Client: What is the target, and where is the site?

Consultant: It is an HPt domain-containing protein from Robinsoniella, possibly just one domain of it. The site is mostly helical, with nonpolar side chains bordered by lysines and other polar residues.

Client: The target sequence is: MEIKNVYEELGQENYSAVKDRFCGNEKLLEKFVKKFLLDPTYEKLEESVSAGDRQGIEINAHTLKGVAGNLGFCSLQSECAELVGCIRLDNNEQIPELFERVKSTYTNIIQVIKKLD

The starting 93-residue minibinder is: QEEIEEDLKDLKDQYPVIQKQIEKVKDDPEKQKELFKNFKNIIGTLITFAQNYLENPIEEFEKIWKLPPTQEGLNSIEKYLEKMIKKVKKKSQ

This is the structural model for those sequences.
Amino acid sequence: MEIKNVYEELGQENYSAVKDRFCGNEKLLEKFVKKFLLDPTYEKLEESVSAGDRQGIEINAHTLKGVAGNLGFCSLQSECAELVGCIRLDNNEQIPELFERVKSTYTNIIQVIKKLD
Amino acid sequence: QEEIEEDLKDLKDQYPVIQKQIEKVKDDPEKQKELFKNFKNIIGTLITFAQNYLENPIEEFEKIWKLPPTQEGLNSIEKYLEKMIKKVKKKSQ
Repeated sequence: MEIKNVYEELGQENYSAVKDRFCGNEKLLEKFVKKFLLDPTYEKLEESVSAGDRQGIEINAHTLKGVAGNLGFCSLQSECAELVGCIRLDNNEQIPELFERVKSTYTNIIQVIKKLD
Repeated sequence: QEEIEEDLKDLKDQYPVIQKQIEKVKDDPEKQKELFKNFKNIIGTLITFAQNYLENPIEEFEKIWKLPPTQEGLNSIEKYLEKMIKKVKKKSQ
């Protein structure tokens, strides 16, 4: 599957806009999307949630938010921002539900990205 | 990993492309800021991907983030990328 078709299937940010952010370089963008498959930030977030490590949740959710925004994964970016907000507002009751949404969105993005040639 | 070193070199190779793009819009300061911000964001994303191989990655990136959208700012980014390539080489040995 070509990188353009990956973005069309994800239905997130428009492919043209993301490509322009990467200097109009389709090959560079594709390399970074493949690197996202290897990024440890989600696994660190998952570990922090399991451990109840509020500082780890905030740090890793904020980091994942930044990466998702740069790659055009808008739903993941938005859900990570909500999770960061919950930590900063000391609203711990919503963390499990918000993380399940992050996990679902992240898992879907990973499955689609794996279709790259 | 050796892949991170190669990625940093590929990103460094985009330096002339970015420099040319910024020159094309030299009369549009807002577009220059946007292009420079995009390049800084790409670097920040790579730093995140390489976080296990870098010492103080967030602190070093904050210095880059404050750089102005000028030729001097671009030169500083190029030097930063060269330093990162050297650090990653040392860590992988």

Consultant: All structures and binding effects here are computed estimates, untested by experiment. Substitutions are in the binder, and each variant is built on and compared with the reference, the best design so far.

Client: In the binder's second helix, I42 touches target F22 and F32, and L46 touches F32. How would you categorise I42M+L46H?

Consultant: Strongly affinity-reducing, by prediction, with no reliable docking. Polar histidine may suit the aromatic patch poorly, though methionine could share the blame.

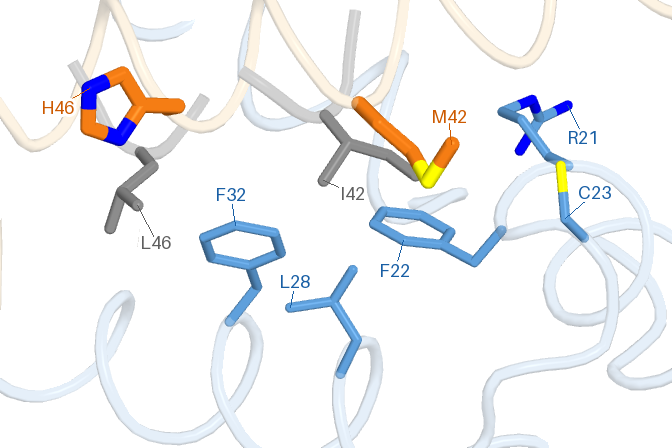
I42M+L46H near target F22 and F32, with old side chains gray, new ones orange and target residues blue. Here and below, any dashes link polar atoms that lie close in one sampled model; some don't hold up in repeat predictions, and the text doesn't count them.

Client: E34, on the same helix, has no steady target contact. Does E34K make the binder less sticky?

Consultant: No, it is predicted to be about equally sticky. Lysine forms a salt bridge with target D20, perhaps too exposed to add much. The reference stands.

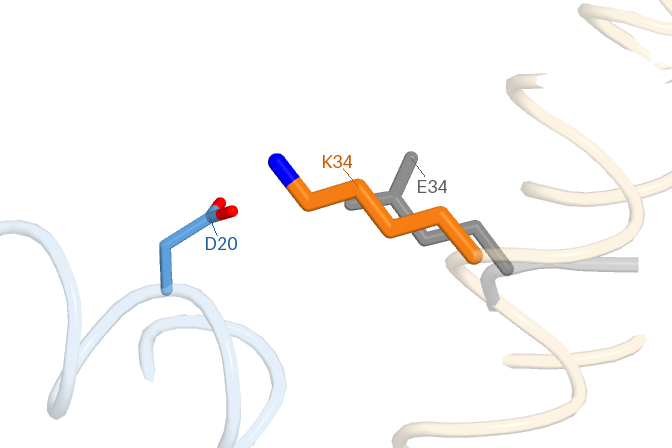
E34K beside target D20.

Client: L46 rests against target F32. Would dropping L46E from the panel mean missing a better binder?

Consultant: No, predicted binding declines, and the binder's placement becomes uncertain. Putting a charge against an aromatic face probably costs hydration without replacing leucine's packing.

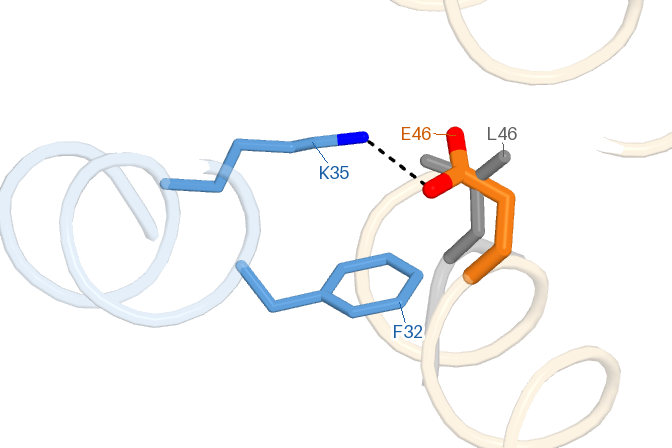
L46E near target F32 and K35.

Client: D7, in the first helix, forms salt bridges with target K31 and K35, while L46 meets F32. What category is D7G+L46V?

Consultant: Sharply affinity-reducing in the model, with no convincing complex. Glycine removes the charge and may loosen the helix, while valine shortens the reach toward F32. Either could be responsible.

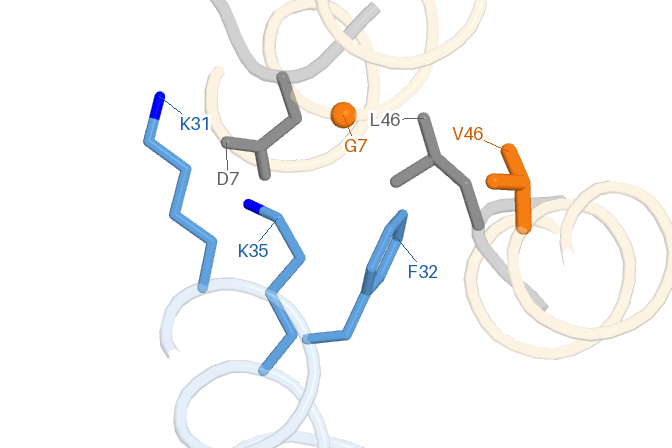
D7G+L46V with target K31, F32 and K35.

Client: First-helix D10 pairs with target K31, and second-helix N38 lies against target R21. Is D10Y+N38W less sticky?

Consultant: Yes, much less by prediction, and no dependable arrangement emerges. Losing the salt bridge or crowding R21 with tryptophan might explain it.

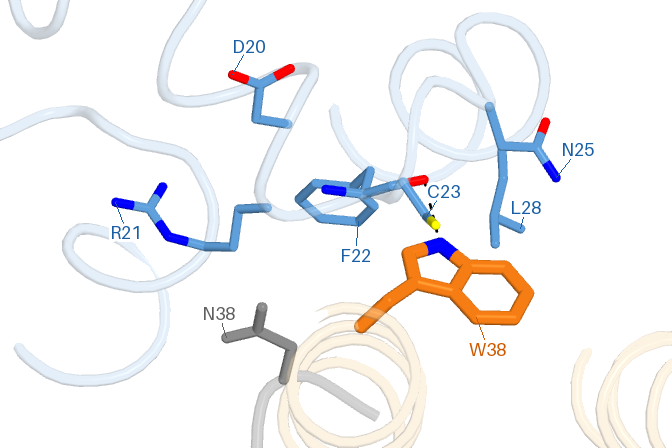
N38W near target D20, R21 and F22.

Client: D7 sits between target K31 and K35, pairing with both. Would I miss anything by skipping D7N?

Consultant: No, expected binding falls, and the docking is uncertain. Asparagine is nearly aspartate's size but neutral, which suggests the negative charge itself matters.

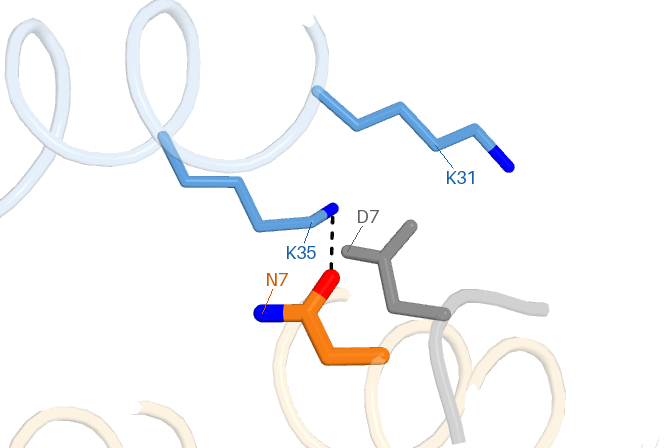
D7N beside target K31 and K35.

Client: I18, in the first helix, leans on target C23. How do you classify I18V?

Consultant: Affinity-enhancing, as predicted, so it becomes the reference. Valine only grazes C23, while binder L11 now meets target L28. Binder N41 loses a backbone hydrogen bond to target N70, and binder T48 leaves target T63. The smaller residue may let the helices settle differently, but these mixed changes don't clearly explain the gain.

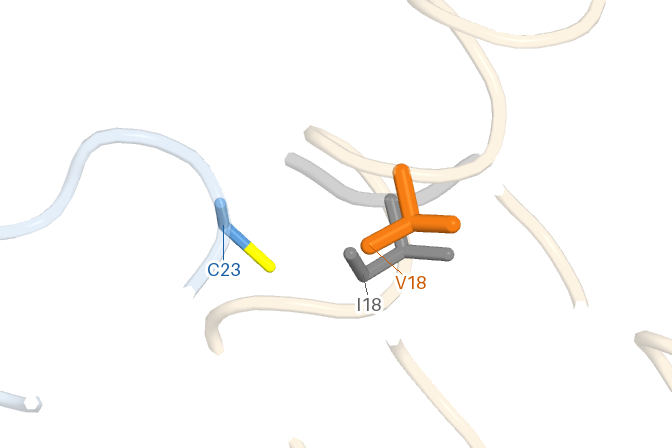
I18V next to target C23.

Client: D7 pairs with target K31 and K35, and second-helix N52 now just brushes target K44. Does D7R+N52Q reduce stickiness?

Consultant: Yes, greatly in the prediction, leaving no trustworthy binding mode. Arginine would plausibly repel the lysines, consistent with a need for negative charge, although N52Q's share is unknown.

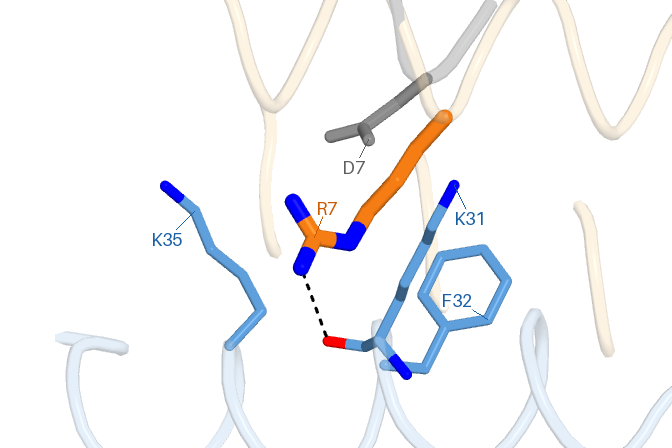
D7R with target K31, F32 and K35.

Client: N38 touches target R21, and I42 now nestles among target F22, L28 and F32. Would omitting N38H+I42V cost me a better binder?

Consultant: No, modelled binding drops steeply, without a well-defined complex. Valine may underfill the nonpolar patch, or histidine may fit poorly beside R21.

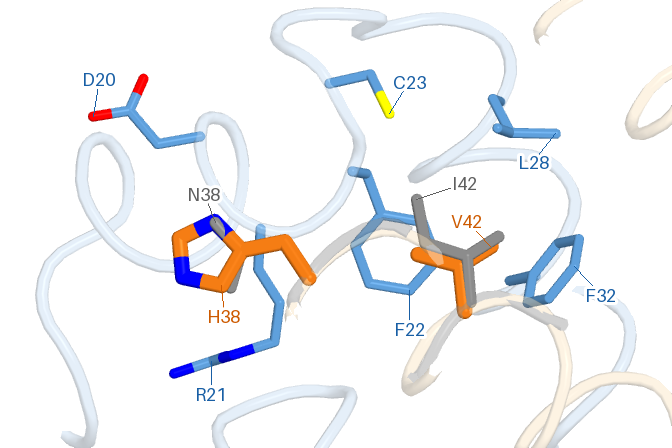
N38H+I42V near target R21, F22, L28 and F32.

Client: N38 meets target R21, and N41, a turn along, meets target N70. Where does N38Y+N41R fall?

Consultant: It is predicted to be strongly affinity-reducing, and cannot be placed with confidence. Both side chains grow, and arginine adds positive charge to a basic site, so crowding or repulsion is possible.

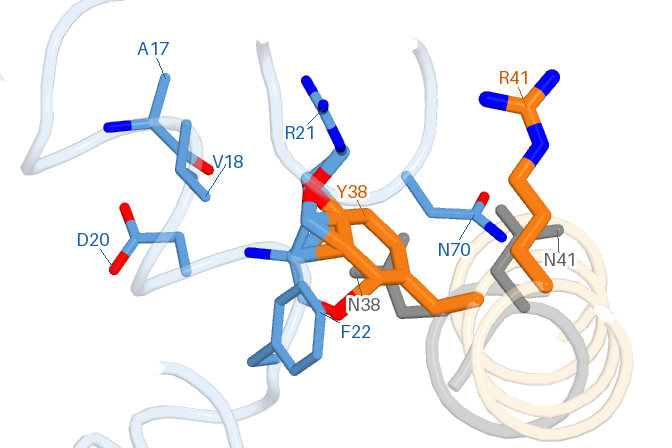
N38Y+N41R with target R21, F22 and N70.

Client: I42 contacts target F22, L28 and F32. With I42F, is the binder less sticky?

Consultant: Yes, far less in the model, with no credible docking. Phenylalanine is still hydrophobic, so shape is the likely problem: its rigid ring may not fit where isoleucine does.

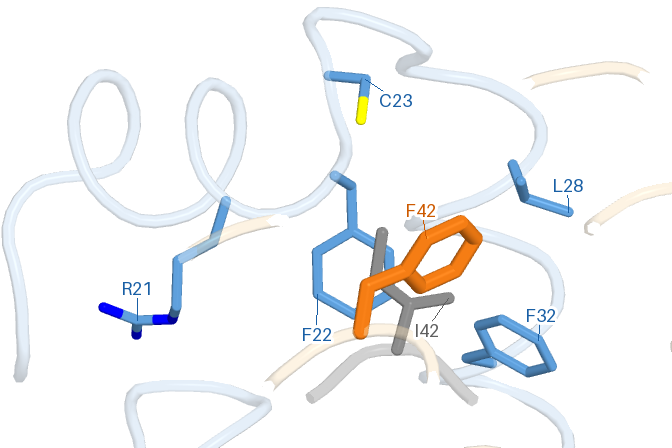
I42F among target F22, L28 and F32.

Client: N38 rests on target R21, and second-helix T48 on target V67. If I drop N38D+T48V, do I miss a better binder?

Consultant: Yes, keep it; predicted binding is much better, and it becomes the reference. D38 still touches R21, and V48 touches both target T63 and V67. Binder N41 regains its backbone hydrogen bond to N70, binder T45 meets V67, and binder Q51 meets target P40. Aspartate may complement arginine's charge, though no salt bridge appears, while valine swaps a hydroxyl for a methyl that could pack better. Neither substitution can be credited alone.

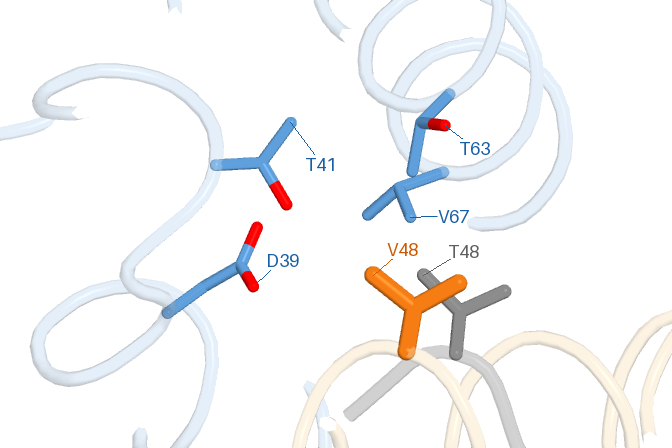
T48V beside target T63 and V67.

Client: V18 grazes target C23, and V48 sits against target T63 and V67. How would you categorise V18A+V48I?

Consultant: Markedly affinity-reducing, by prediction. A18 has no steady contact, while I48 keeps the same partners. Alanine may be too small or isoleucine too large; the contacts alone hardly explain so big a loss.

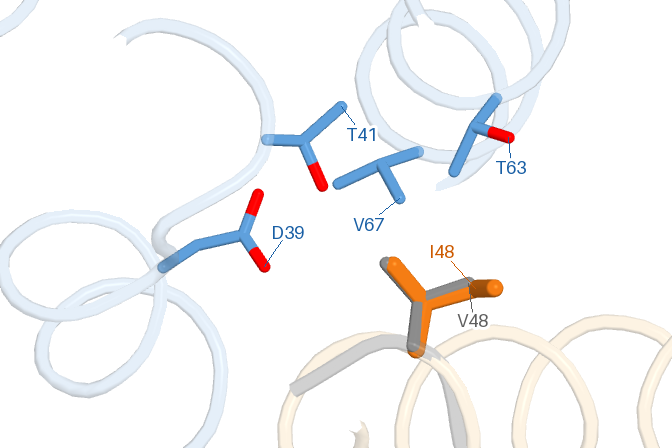
V48I against target T63 and V67.

Client: D7 pairs with target K31 and K35, and second-helix F49 lies among target F32, K35, F36, D39 and V67. Is D7W+F49L less sticky?

Consultant: Yes, it is expected to be far less sticky, and its position is unresolved. Tryptophan forfeits the salt bridges and leucine may underfill the ring's space, but their effects cannot be separated.

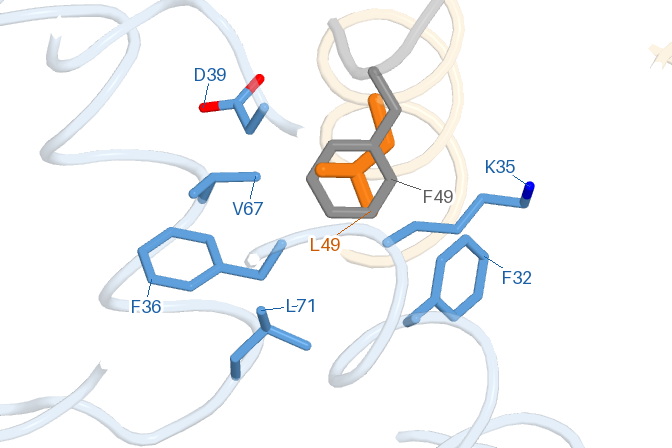
F49L surrounded by target F32, K35, F36, D39 and V67.

Client: First-helix Q14 hydrogen-bonds to target N25 and the target F22 backbone, and touches target L28. E34 has no steady partner. Would leaving out Q14H+E34K mean missing a better binder?

Consultant: Yes, it is predicted to bind better and becomes the reference. H14 keeps the hydrogen bond to N25 and lies against N25 and L28, though the F22 bond goes and binder N41 loses touch with N70. K34 has no steady contact. Since E34K alone changed little earlier, histidine's combination of packing and hydrogen bonding is the likelier cause, but it is not isolated.

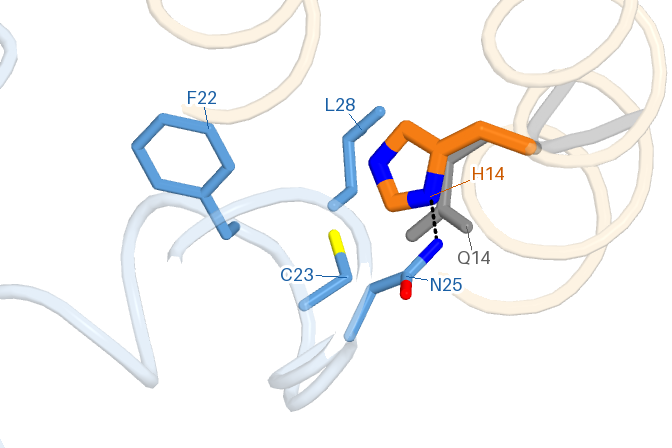
Q14H near target F22, N25 and L28.

Client: First-helix L11 touches target L28 and F32, and L46 also touches F32. What category fits L11Y+L46T?

Consultant: Strongly affinity-reducing in the model. Y11 keeps its partners, but T46 scarcely reaches F32. Binder Q51 loses its packing against target K44, and binder N52 its hydrogen bond there. New contacts, from binder D7 and D10 to K31 and from binder K34 to D20, don't compensate. Thinner packing on F32 is a plausible cause, though tyrosine's bulk may contribute.

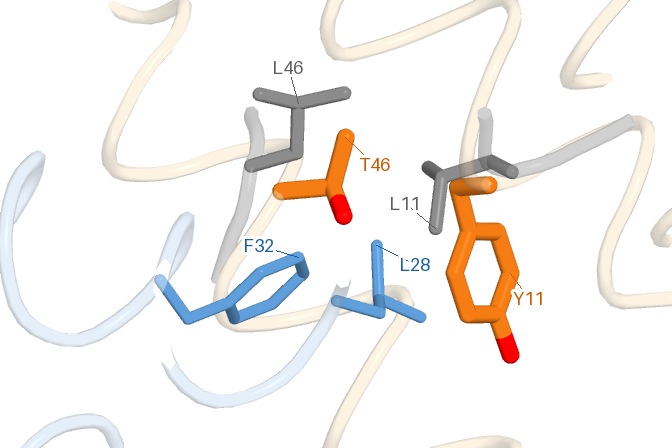
L11Y+L46T with target L28 and F32.

Client: Second-helix T45 touches target F32 and V67 and hydrogen-bonds to target N70. Does T45F make the binder less sticky?

Consultant: Yes, much less by prediction. The ring contacts F32, K35 and V67, but the hydrogen bond disappears. Binder V48 leaves T63 and V67, binder F49 leaves F32, and binder K34 approaches the like-charged target R21. Although binder D7 and D10 gain packing on K31, the ring probably wedges its neighbours away.

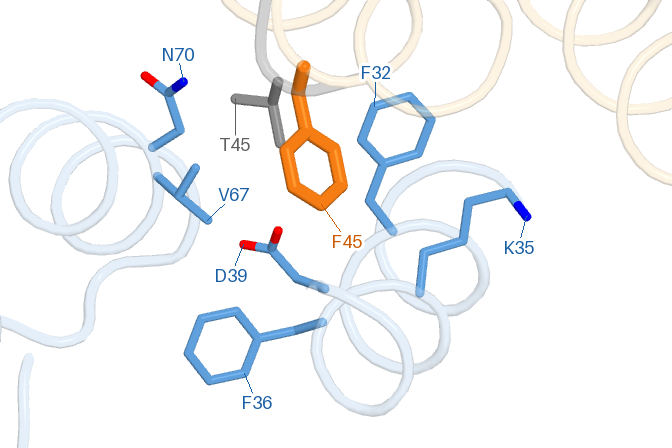
T45F among target F32, K35, V67 and N70.

Client: Which design comes out best?

Consultant: The one carrying Q14H+I18V+E34K+N38D+T48V. It is predicted to bind far better than the start, with a confidently modelled interface.

Its sequence is: QEEIEEDLKDLKDHYPVVQKQIEKVKDDPEKQKKLFKDFKNIIGTLIVFAQNYLENPIEEFEKIWKLPPTQEGLNSIEKYLEKMIKKVKKKSQ

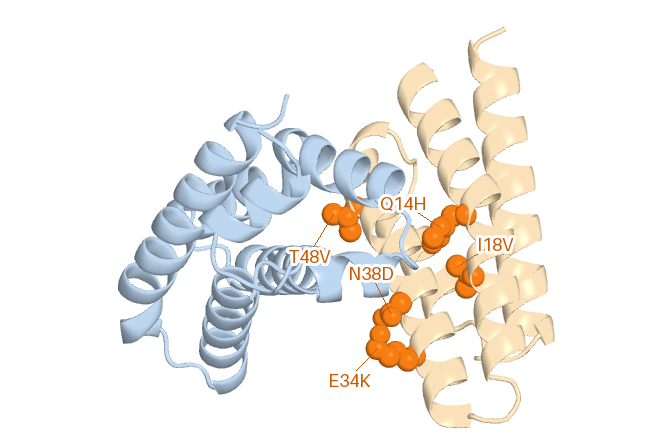
The final complex, with the target pale blue, the binder pale orange and side chains that differ from the start as orange spheres.

Client: So what does this target want from a binder?

Consultant: The predictions favor closely fitted nonpolar side chains over target F22, L28, F32, F36 and V67, supplied by binder L11, I42, L46, V48 and F49. In their midst, small T45 both packs and hydrogen-bonds to target N70.

Around that core, they favor negative charge facing target K31 and K35, most clearly at binder D7, accompanied by E3 and D10. Binder Q51 and N52 offer hydrogen bonds at the target's T41 and K44 edge. Valine is preferred at binder position 18, while H14 by target N25 and D38 by target R21 have support only from paired substitutions, as does V48.

They argue against aromatic bulk at binder positions 42 and 45, removing the charge at 7, and introducing one at 46. Polar or shorter residues at 46 also look risky, though that evidence comes from combinations. Fit appears to matter more than simply adding hydrophobic surface or another salt bridge.